# Fitting a helical minibinder to the thioesterase PaaI

How do you grip a surface that is both charged and greasy? This site on the acyl-coenzyme A thioesterase PaaI from Corynebacterium mixes arginine and lysine with aromatic and aliphatic side chains, spread over strands and loops. A binder must cover the nonpolar parts while compensating any charges it takes away from water.

Target sequence: MTTPSRPPFAEDLKFGPGLEFVETMYSQDRSLTTLDITITDIRPGFTEGTMTVTEELCNGHNTIQGGFLFTFADALFAGACNSSAGATTVASQVNIHFIAPAYVGDELRGVANERRSYGRNGITDVTIYRGDAIIAEFRGTSRTVGKPSK

Starting binder, 91 residues: PSVEEIIAAMRADYEPILVKIEALDPNDPAFEANFYALDAELVASELGFFLLVEDSPDLDKYEAVFDEFDDRFMAILEERYPDFYEKYTSQ

Predicted starting complex, target first:
């Protein structure tokens, strides 16, 4: 059975003015569809999304592989820093803390918030939740490489 | 340390890096690798100073230095390495 490509956006998500570049970035990111990541909200410096833990994402102990948690956090990080900068922005350093395991069927929610910007650099935190429990904390620094839109 | 002493330390770190970037040979096959290594030095130094000053009531004065060096960085690329500048800013 083929897996059809689909937009990785919640049905009611609207990209505000000036975020067309970020909408394109996410629409072209096939990893979001492959991992069943859905972007549910985005504003300058903020991204929220969801991911369901499927069997394909789990290790032999039936917990999600840390690399897929990282990919989920990184996807939300990209939205927050690119939407804040309004220009192509890439990760420079990242750190993730794996706090608690997640299992098949868990519904994960990630929230990315830019905390600081200084020159062409930014610091953005992503927290991944299962219900009220924190399962991972991600901090990334970013470097804006694109031309400022204004 | 005073605001002036910290700004002097920022400049002492950043100026040599910009000098080295300005001195790169765009025809060197290693040009991009050399550029990104120098940019990584700049990124690391900027993070270190930012973490030092992020809670300062004078943060705006430090932000002005970050902005100055970003402007100078981009001006060097645009003026000296125009083909690379277009590539760099189009990522």
């Amino acid at each position: 059975m083929t897996t059809p490509s689909r937009p990785p956006f919640a049905e009611d998500l609207k990209f505000g003015p000036g975020l067309e570049f970020v909408e394109t970035m996410y629409s072209q990111d096939r990893s979001l569809t492959t991992l069943d990541i859905t972007i549910t909200d985005i504003r300058p410096g903020f991204t929220e999304g969801t991911m369901t833990v499927t069997e394909e994402l789990c290790n032999g102990h039936n917990t999600i592989q840390g690399g897929f948690l990282f990919t989920f956090a990184d996807a939300l990080f990209a939205g927050a820093c690119n939407s804040s900068a309004g220009a192509t922005t890439v990760a420079s350093q990242v750190n993730i803390h794996f706090i608690a395991p997640a299992y098949v069927g868990d519904e994960l929610r990630g929230v990315a918030n830019e905390r600081r910007s200084y020159g062409r650099n930014g610091i953005t935190d992503v927290t991944i939740y299962r219900g009220d429990a924190i399962i991972a904390e991600f901090r990334g620094t970013s470097r804006t490489v694109g031309k400022p839109s204004k | 340390p005073s605001v002036e002493e910290i700004i002097a330390a920022m400049r002492a770190d950043y100026e040599p890096i910009l000098v080295k970037i300005e001195a790169l040979d765009p025809n060197d096959p290693a040009f991009e690798a050399n550029f990104y290594a120098l940019d990584a030095e700049l990124v690391a130094s900027e993070l270190g100073f930012f973490l030092l000053v992020e809670d300062s009531p004078d943060l705006d004065k430090y932000e002005a230095v970050f902005d100055e060096f970003d402007d100078r960085f981009m001006a060097i690329l645009e003026e000296r390495y125009p083909d690379f500048y277009e590539k760099y800013t189009s990522q």

The structures and binding effects described here all come from computation rather than measurement. Each round makes one or two replacements in the baseline, the best design so far.

## The tail and the central helices

What does p.Gln91Ser do at the binder's tip? Predicted affinity is lower. Glutamine rests against target Val145, whereas the shorter serine only grazes target Thr88. The salt bridge from binder Glu86 to target Lys147 also disappears, suggesting that the effect spreads into helix 4.

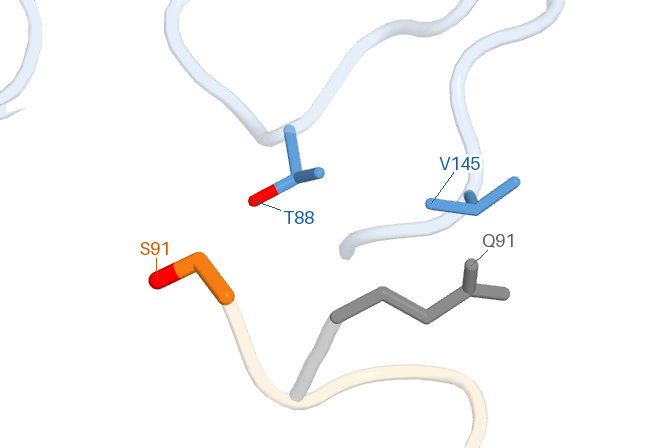
Position of p.Gln91Ser near target Thr88 and Val145, with the old side chain gray, the new one orange and target residues blue. Only one of the repeated predictions is pictured each time, with dashes for its possible hydrogen bonds; the text follows the consensus of the predictions, so the two can differ.

How does helix 2 take p.Val43Ala together with p.Phe50Leu? The pair is predicted to be harmful. In the baseline, Val43 lies against target Arg143, and Phe50 covers target Arg116, Tyr118 and Ile123. Both replacements remove nonpolar surface, but the variant cannot be placed reliably, and this round cannot divide the blame.

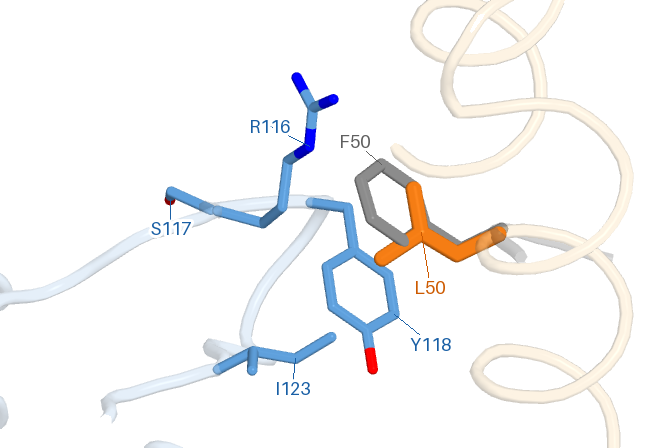
Close-up of p.Phe50Leu with target Arg116, Ser117, Tyr118 and Ile123.

And p.Phe50Leu alone? Predicted affinity is again lower, with no dependable binding arrangement. This baseline may need the broad aromatic ring to hold its place on the target's strands.

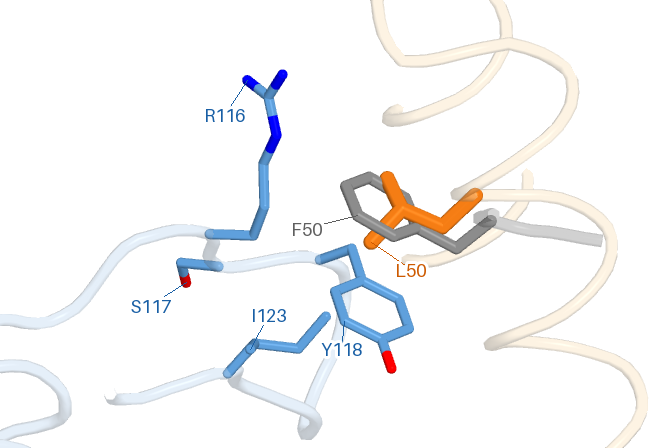
Target Arg116, Ser117, Tyr118 and Ile123 around p.Phe50Leu.

What happens with p.Phe66Met in helix 3? The modelled interface deteriorates. Phenylalanine meets the ring of target Tyr118, while methionine settles on target Gly119, probably a poorer partner because it has no side chain. Binder Tyr85 and Glu86 also lose hold of target Lys147.

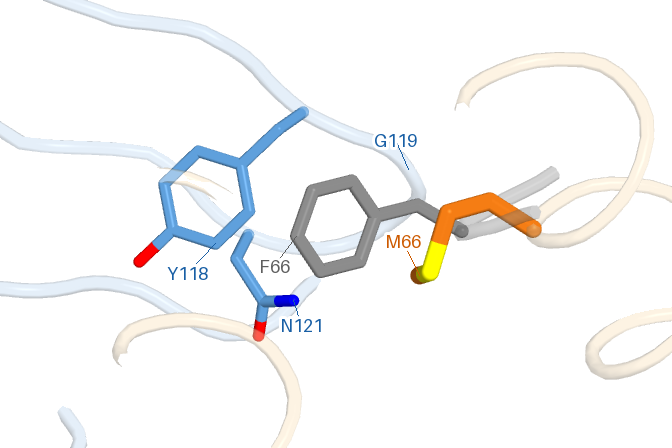
View of p.Phe66Met with target Tyr118, Gly119 and Asn121.

How does p.Glu46His fare in helix 2? It is predicted to be helpful and enters the baseline. Glutamate's hydrogen bond to target Asn121 and salt bridge to target Arg143 give way to histidine packing against target Tyr118, while binder Met74 gains contact with target Pro148. Here, the new packing apparently outweighs the lost polar bonds.

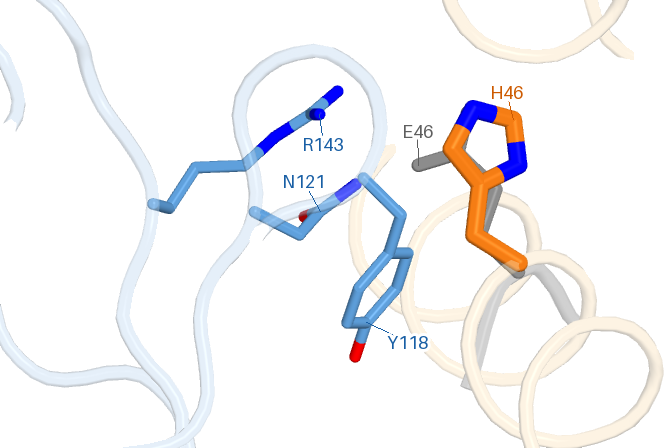
Target Tyr118, Asn121 and Arg143 around p.Glu46His.

## Aromatic positions on helices 4 and 2

What follows from p.Tyr88Ile? Predicted affinity is much lower. Tyrosine leans on target Val145, and the isoleucine variant has no trustworthy placement. Hydrophobic character alone seems insufficient, perhaps because a short, branched side chain lacks the ring's reach.

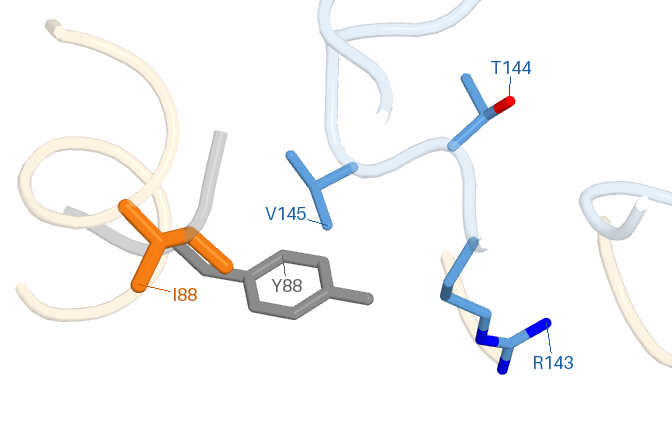
The p.Tyr88Ile variant laid onto the earlier design's pose, with target Arg143, Thr144 and Val145.

Can a flexible chain stand in for a ring, as in p.Phe50Met? The replacement is predicted to be very harmful. The model no longer settles on a convincing complex, so methionine's contacts are unknown. As with leucine, the likely cost at this stage is losing a rigid face across target Arg116, Tyr118 and Ile123.

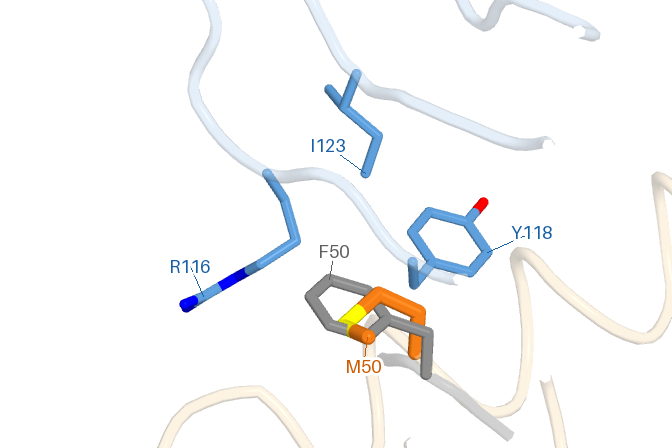
Close-up of p.Phe50Met with target Arg116, Tyr118 and Ile123.

## Around the target's arginines and lysine

What do p.Glu63Leu and p.Phe73Glu do together? The modelled interface improves, and both are carried forward. Binder Glu63 only brushes target Ser117, whereas Leu63 sits against target Tyr118. Binder Phe73 hardly meets target Arg143, but negatively charged Glu73 forms salt bridges with both it and target Arg120. Binder Tyr88 also gains a hydrogen bond to Arg120. This round alone cannot apportion the credit.

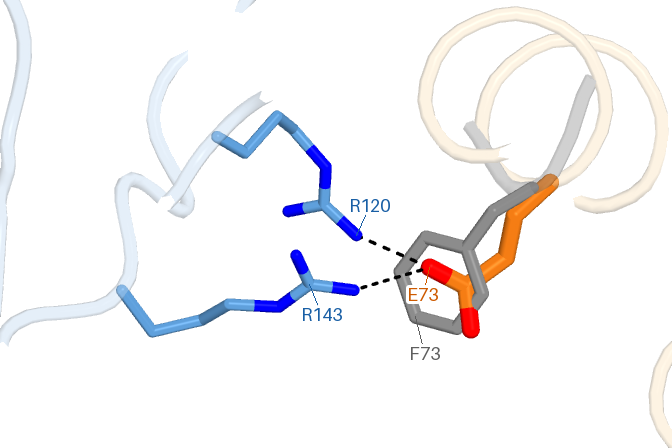
View of p.Phe73Glu with target Arg120 and Arg143.

Suppose the acid moves along by one position, through p.Glu73Ser and p.Met74Glu? Predicted affinity is far lower. Ser73 keeps no stable contact in place of the arginine bridges, and Glu74 merely skims target Arg120, where methionine packs. Binder Glu86 also loses its bridge to target Lys147. Neighbouring helix positions point about 100 degrees apart, so the charge is probably misdirected.

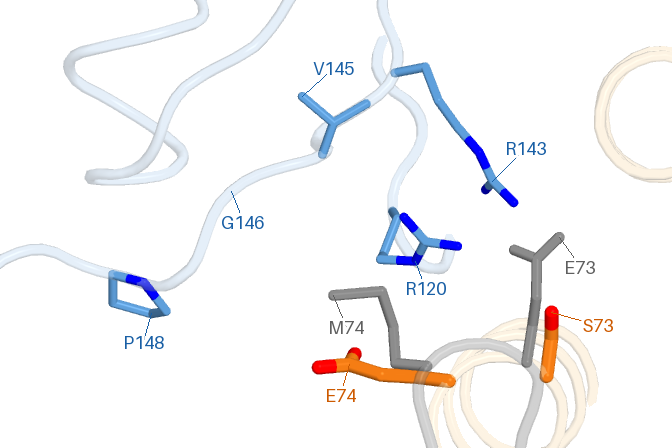
Replacements p.Glu73Ser and p.Met74Glu with target Arg120, Arg143 and Val145.

How does helix 4 respond to p.Tyr85Ser with p.Thr89Trp? The modelled interface deteriorates sharply. Tryptophan keeps threonine's contacts with target Gly146 and Lys147 and adds target Arg120 and Val145, but serine gives up tyrosine's packing against Lys147. That lysine switches its salt bridge from binder Glu86 to Glu78, and binder Leu47 gains contact with target Thr141. Either replacement could be responsible, and added contacts evidently guarantee nothing.

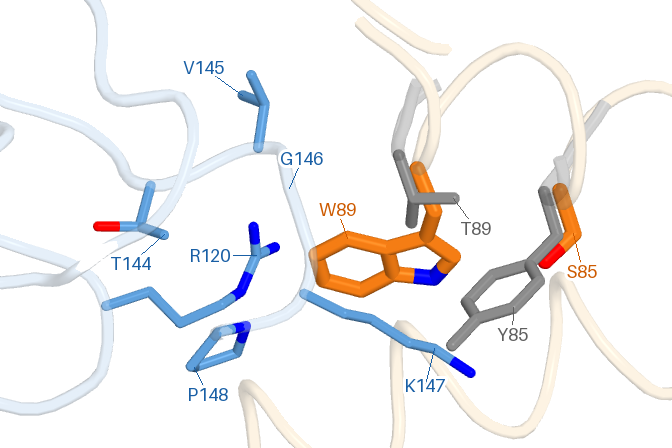
Replacements p.Tyr85Ser and p.Thr89Trp with target Arg120, Val145, Gly146 and Lys147.

Does the charge reversal p.Glu54Lys matter? It is predicted to be harmless, and the baseline stays. The salt bridge to target Arg116 dwindles to a glancing contact, suggesting that this ion pair contributes little, as is common where water competes for the charges.

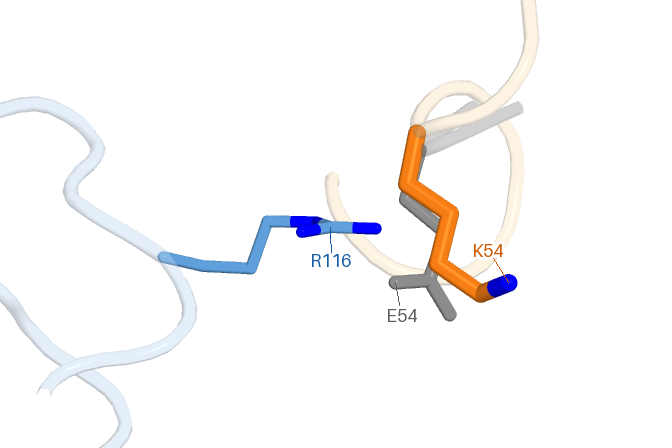
Close-up of p.Glu54Lys with target Arg116.

What if p.His46Glu now restores the starting residue? Predicted affinity is higher, so Glu46 rejoins the baseline. Packing against target Tyr118 is exchanged for the original bonds to target Asn121 and Arg143. The preference has flipped since positions 63 and 73 changed. Possibly binder Leu63, which now covers Tyr118, makes histidine's contribution redundant.

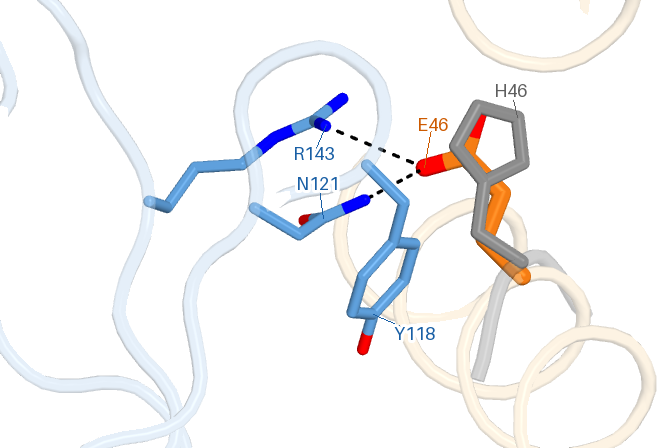
Target Tyr118, Asn121 and Arg143 around p.His46Glu.

What about a shorter acid, p.Glu73Asp? It is predicted to be strongly harmful. Aspartate still bridges target Arg120 and Arg143, but binder Asp70 shifts its own salt bridge from Arg143 to Arg120. Removing a methylene may distort the shared network, though the contacts do not fully explain so large a loss.

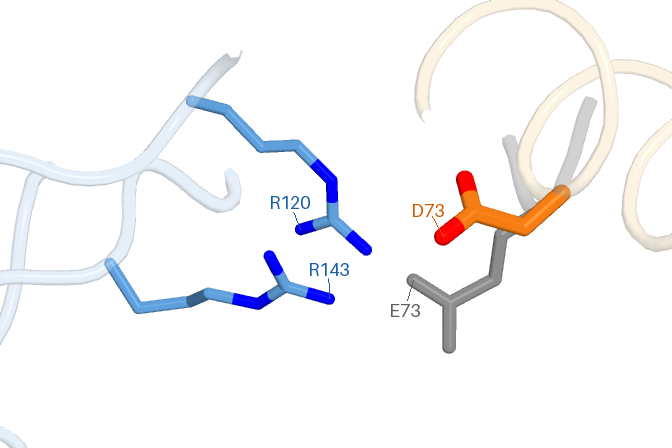
View of p.Glu73Asp with target Arg120 and Arg143.

## The patch around target Tyr118

How does p.Phe50Leu behave in the present baseline? Predicted affinity is about the same, and Phe50 stays. Leucine now reaches the same target residues as the ring: Arg116, Tyr118 and Ile123. Better anchoring elsewhere may let the binder tolerate the smaller side chain.

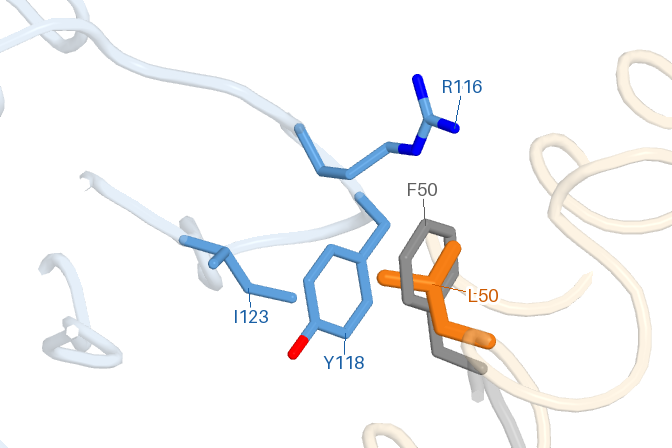
Close-up of p.Phe50Leu with target Arg116, Tyr118 and Ile123.

What comes of the reversion p.Leu63Glu? It is predicted to be harmless, although contact with target Tyr118 gives way to a faint touch on target Ser117. Leu63 is retained, but the result points to Glu73 as the main contributor from their joint round.

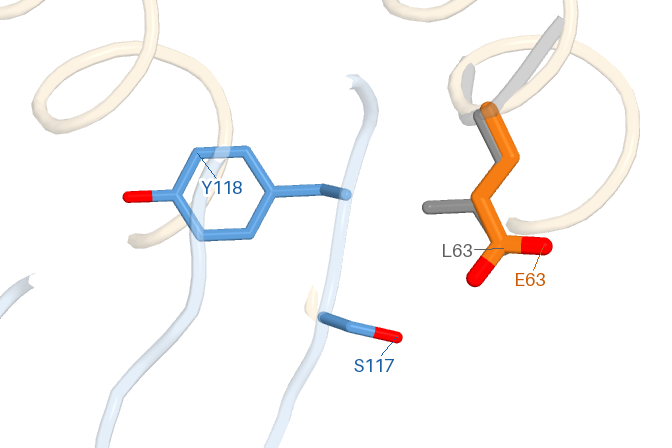
Target Ser117 and Tyr118 beside p.Leu63Glu.

Does removing a charge with p.Asp67Asn change anything? The modelled interface is about as good, and Asp67 remains. Both side chains hydrogen-bond to the backbone of target Gly119, a job that a neutral amide can also do.

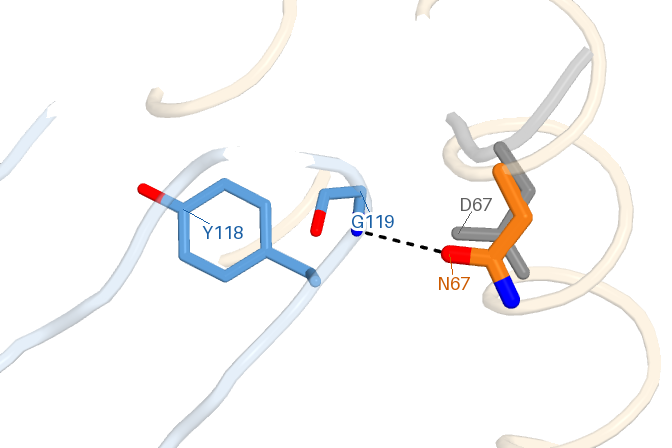
View of p.Asp67Asn with target Tyr118 and Gly119.

How do p.Leu47Glu and p.Glu54Arg fare together? Predicted affinity hardly moves, and neither is kept. Binder position 47 leaves target Thr141 and only grazes target Tyr118, while Arg54 finds no lasting partner to replace target Arg116. Neither original contact appears essential.

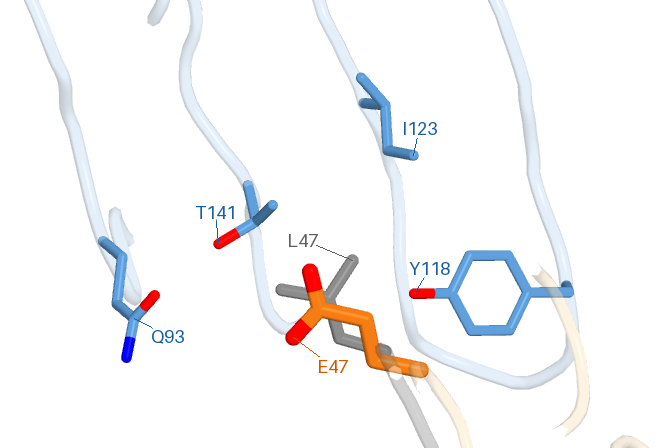
Close-up of p.Leu47Glu with target Gln93, Tyr118, Ile123 and Thr141.

And p.Leu47Val? The modelled interface deteriorates greatly. Valine also trades target Thr141 for a marginal contact with target Tyr118, so the contacts do not explain why it fares worse than glutamate. One possibility is that valine, branched next to the backbone, suits the helix less well than leucine or glutamate.

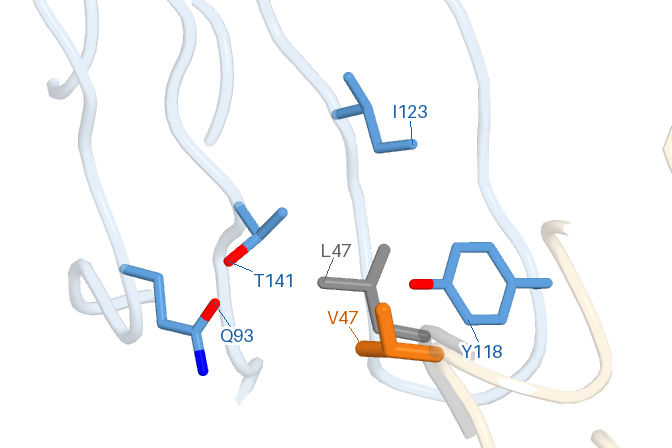
Target Gln93, Tyr118, Ile123 and Thr141 around p.Leu47Val.

## The whole interface

The best design in the series differs from the start by p.Glu63Leu and p.Phe73Glu. Its predicted affinity is far higher, and its interface is modelled with confidence.

Final sequence: PSVEEIIAAMRADYEPILVKIEALDPNDPAFEANFYALDAELVASELGFFLLVEDSPDLDKYLAVFDEFDDREMAILEERYPDFYEKYTSQ

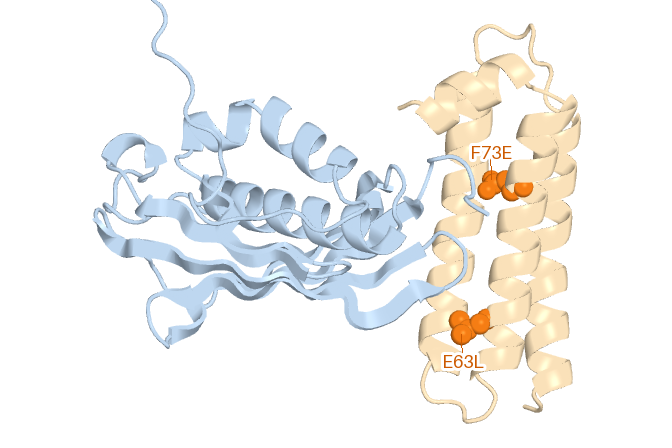
The final complex, with the target pale blue, the binder pale orange and side chains that differ from the start as orange spheres.

The predictions favor an acidic cluster facing target Arg120 and Arg143. Binder Glu73 is central, with glutamate preferred at 46 in the final setting and Asp39 and Asp70 completing the network. Beside it, they favor binder Phe50 and Phe66 against target Tyr118, and binder Tyr88 against target Val145. Binder Tyr85, Glu86 and Thr89 engage target Lys147, though their separate contributions are unresolved.

Binder positions 54, 63 and 67 look more forgiving, and leucine serves at 50 only in the final setting. The models argue against shortening or moving the acid at 73, putting valine at 47, trimming Gln91 to serine, or exchanging the rings at 50 and 66 for methionine and at 88 for isoleucine.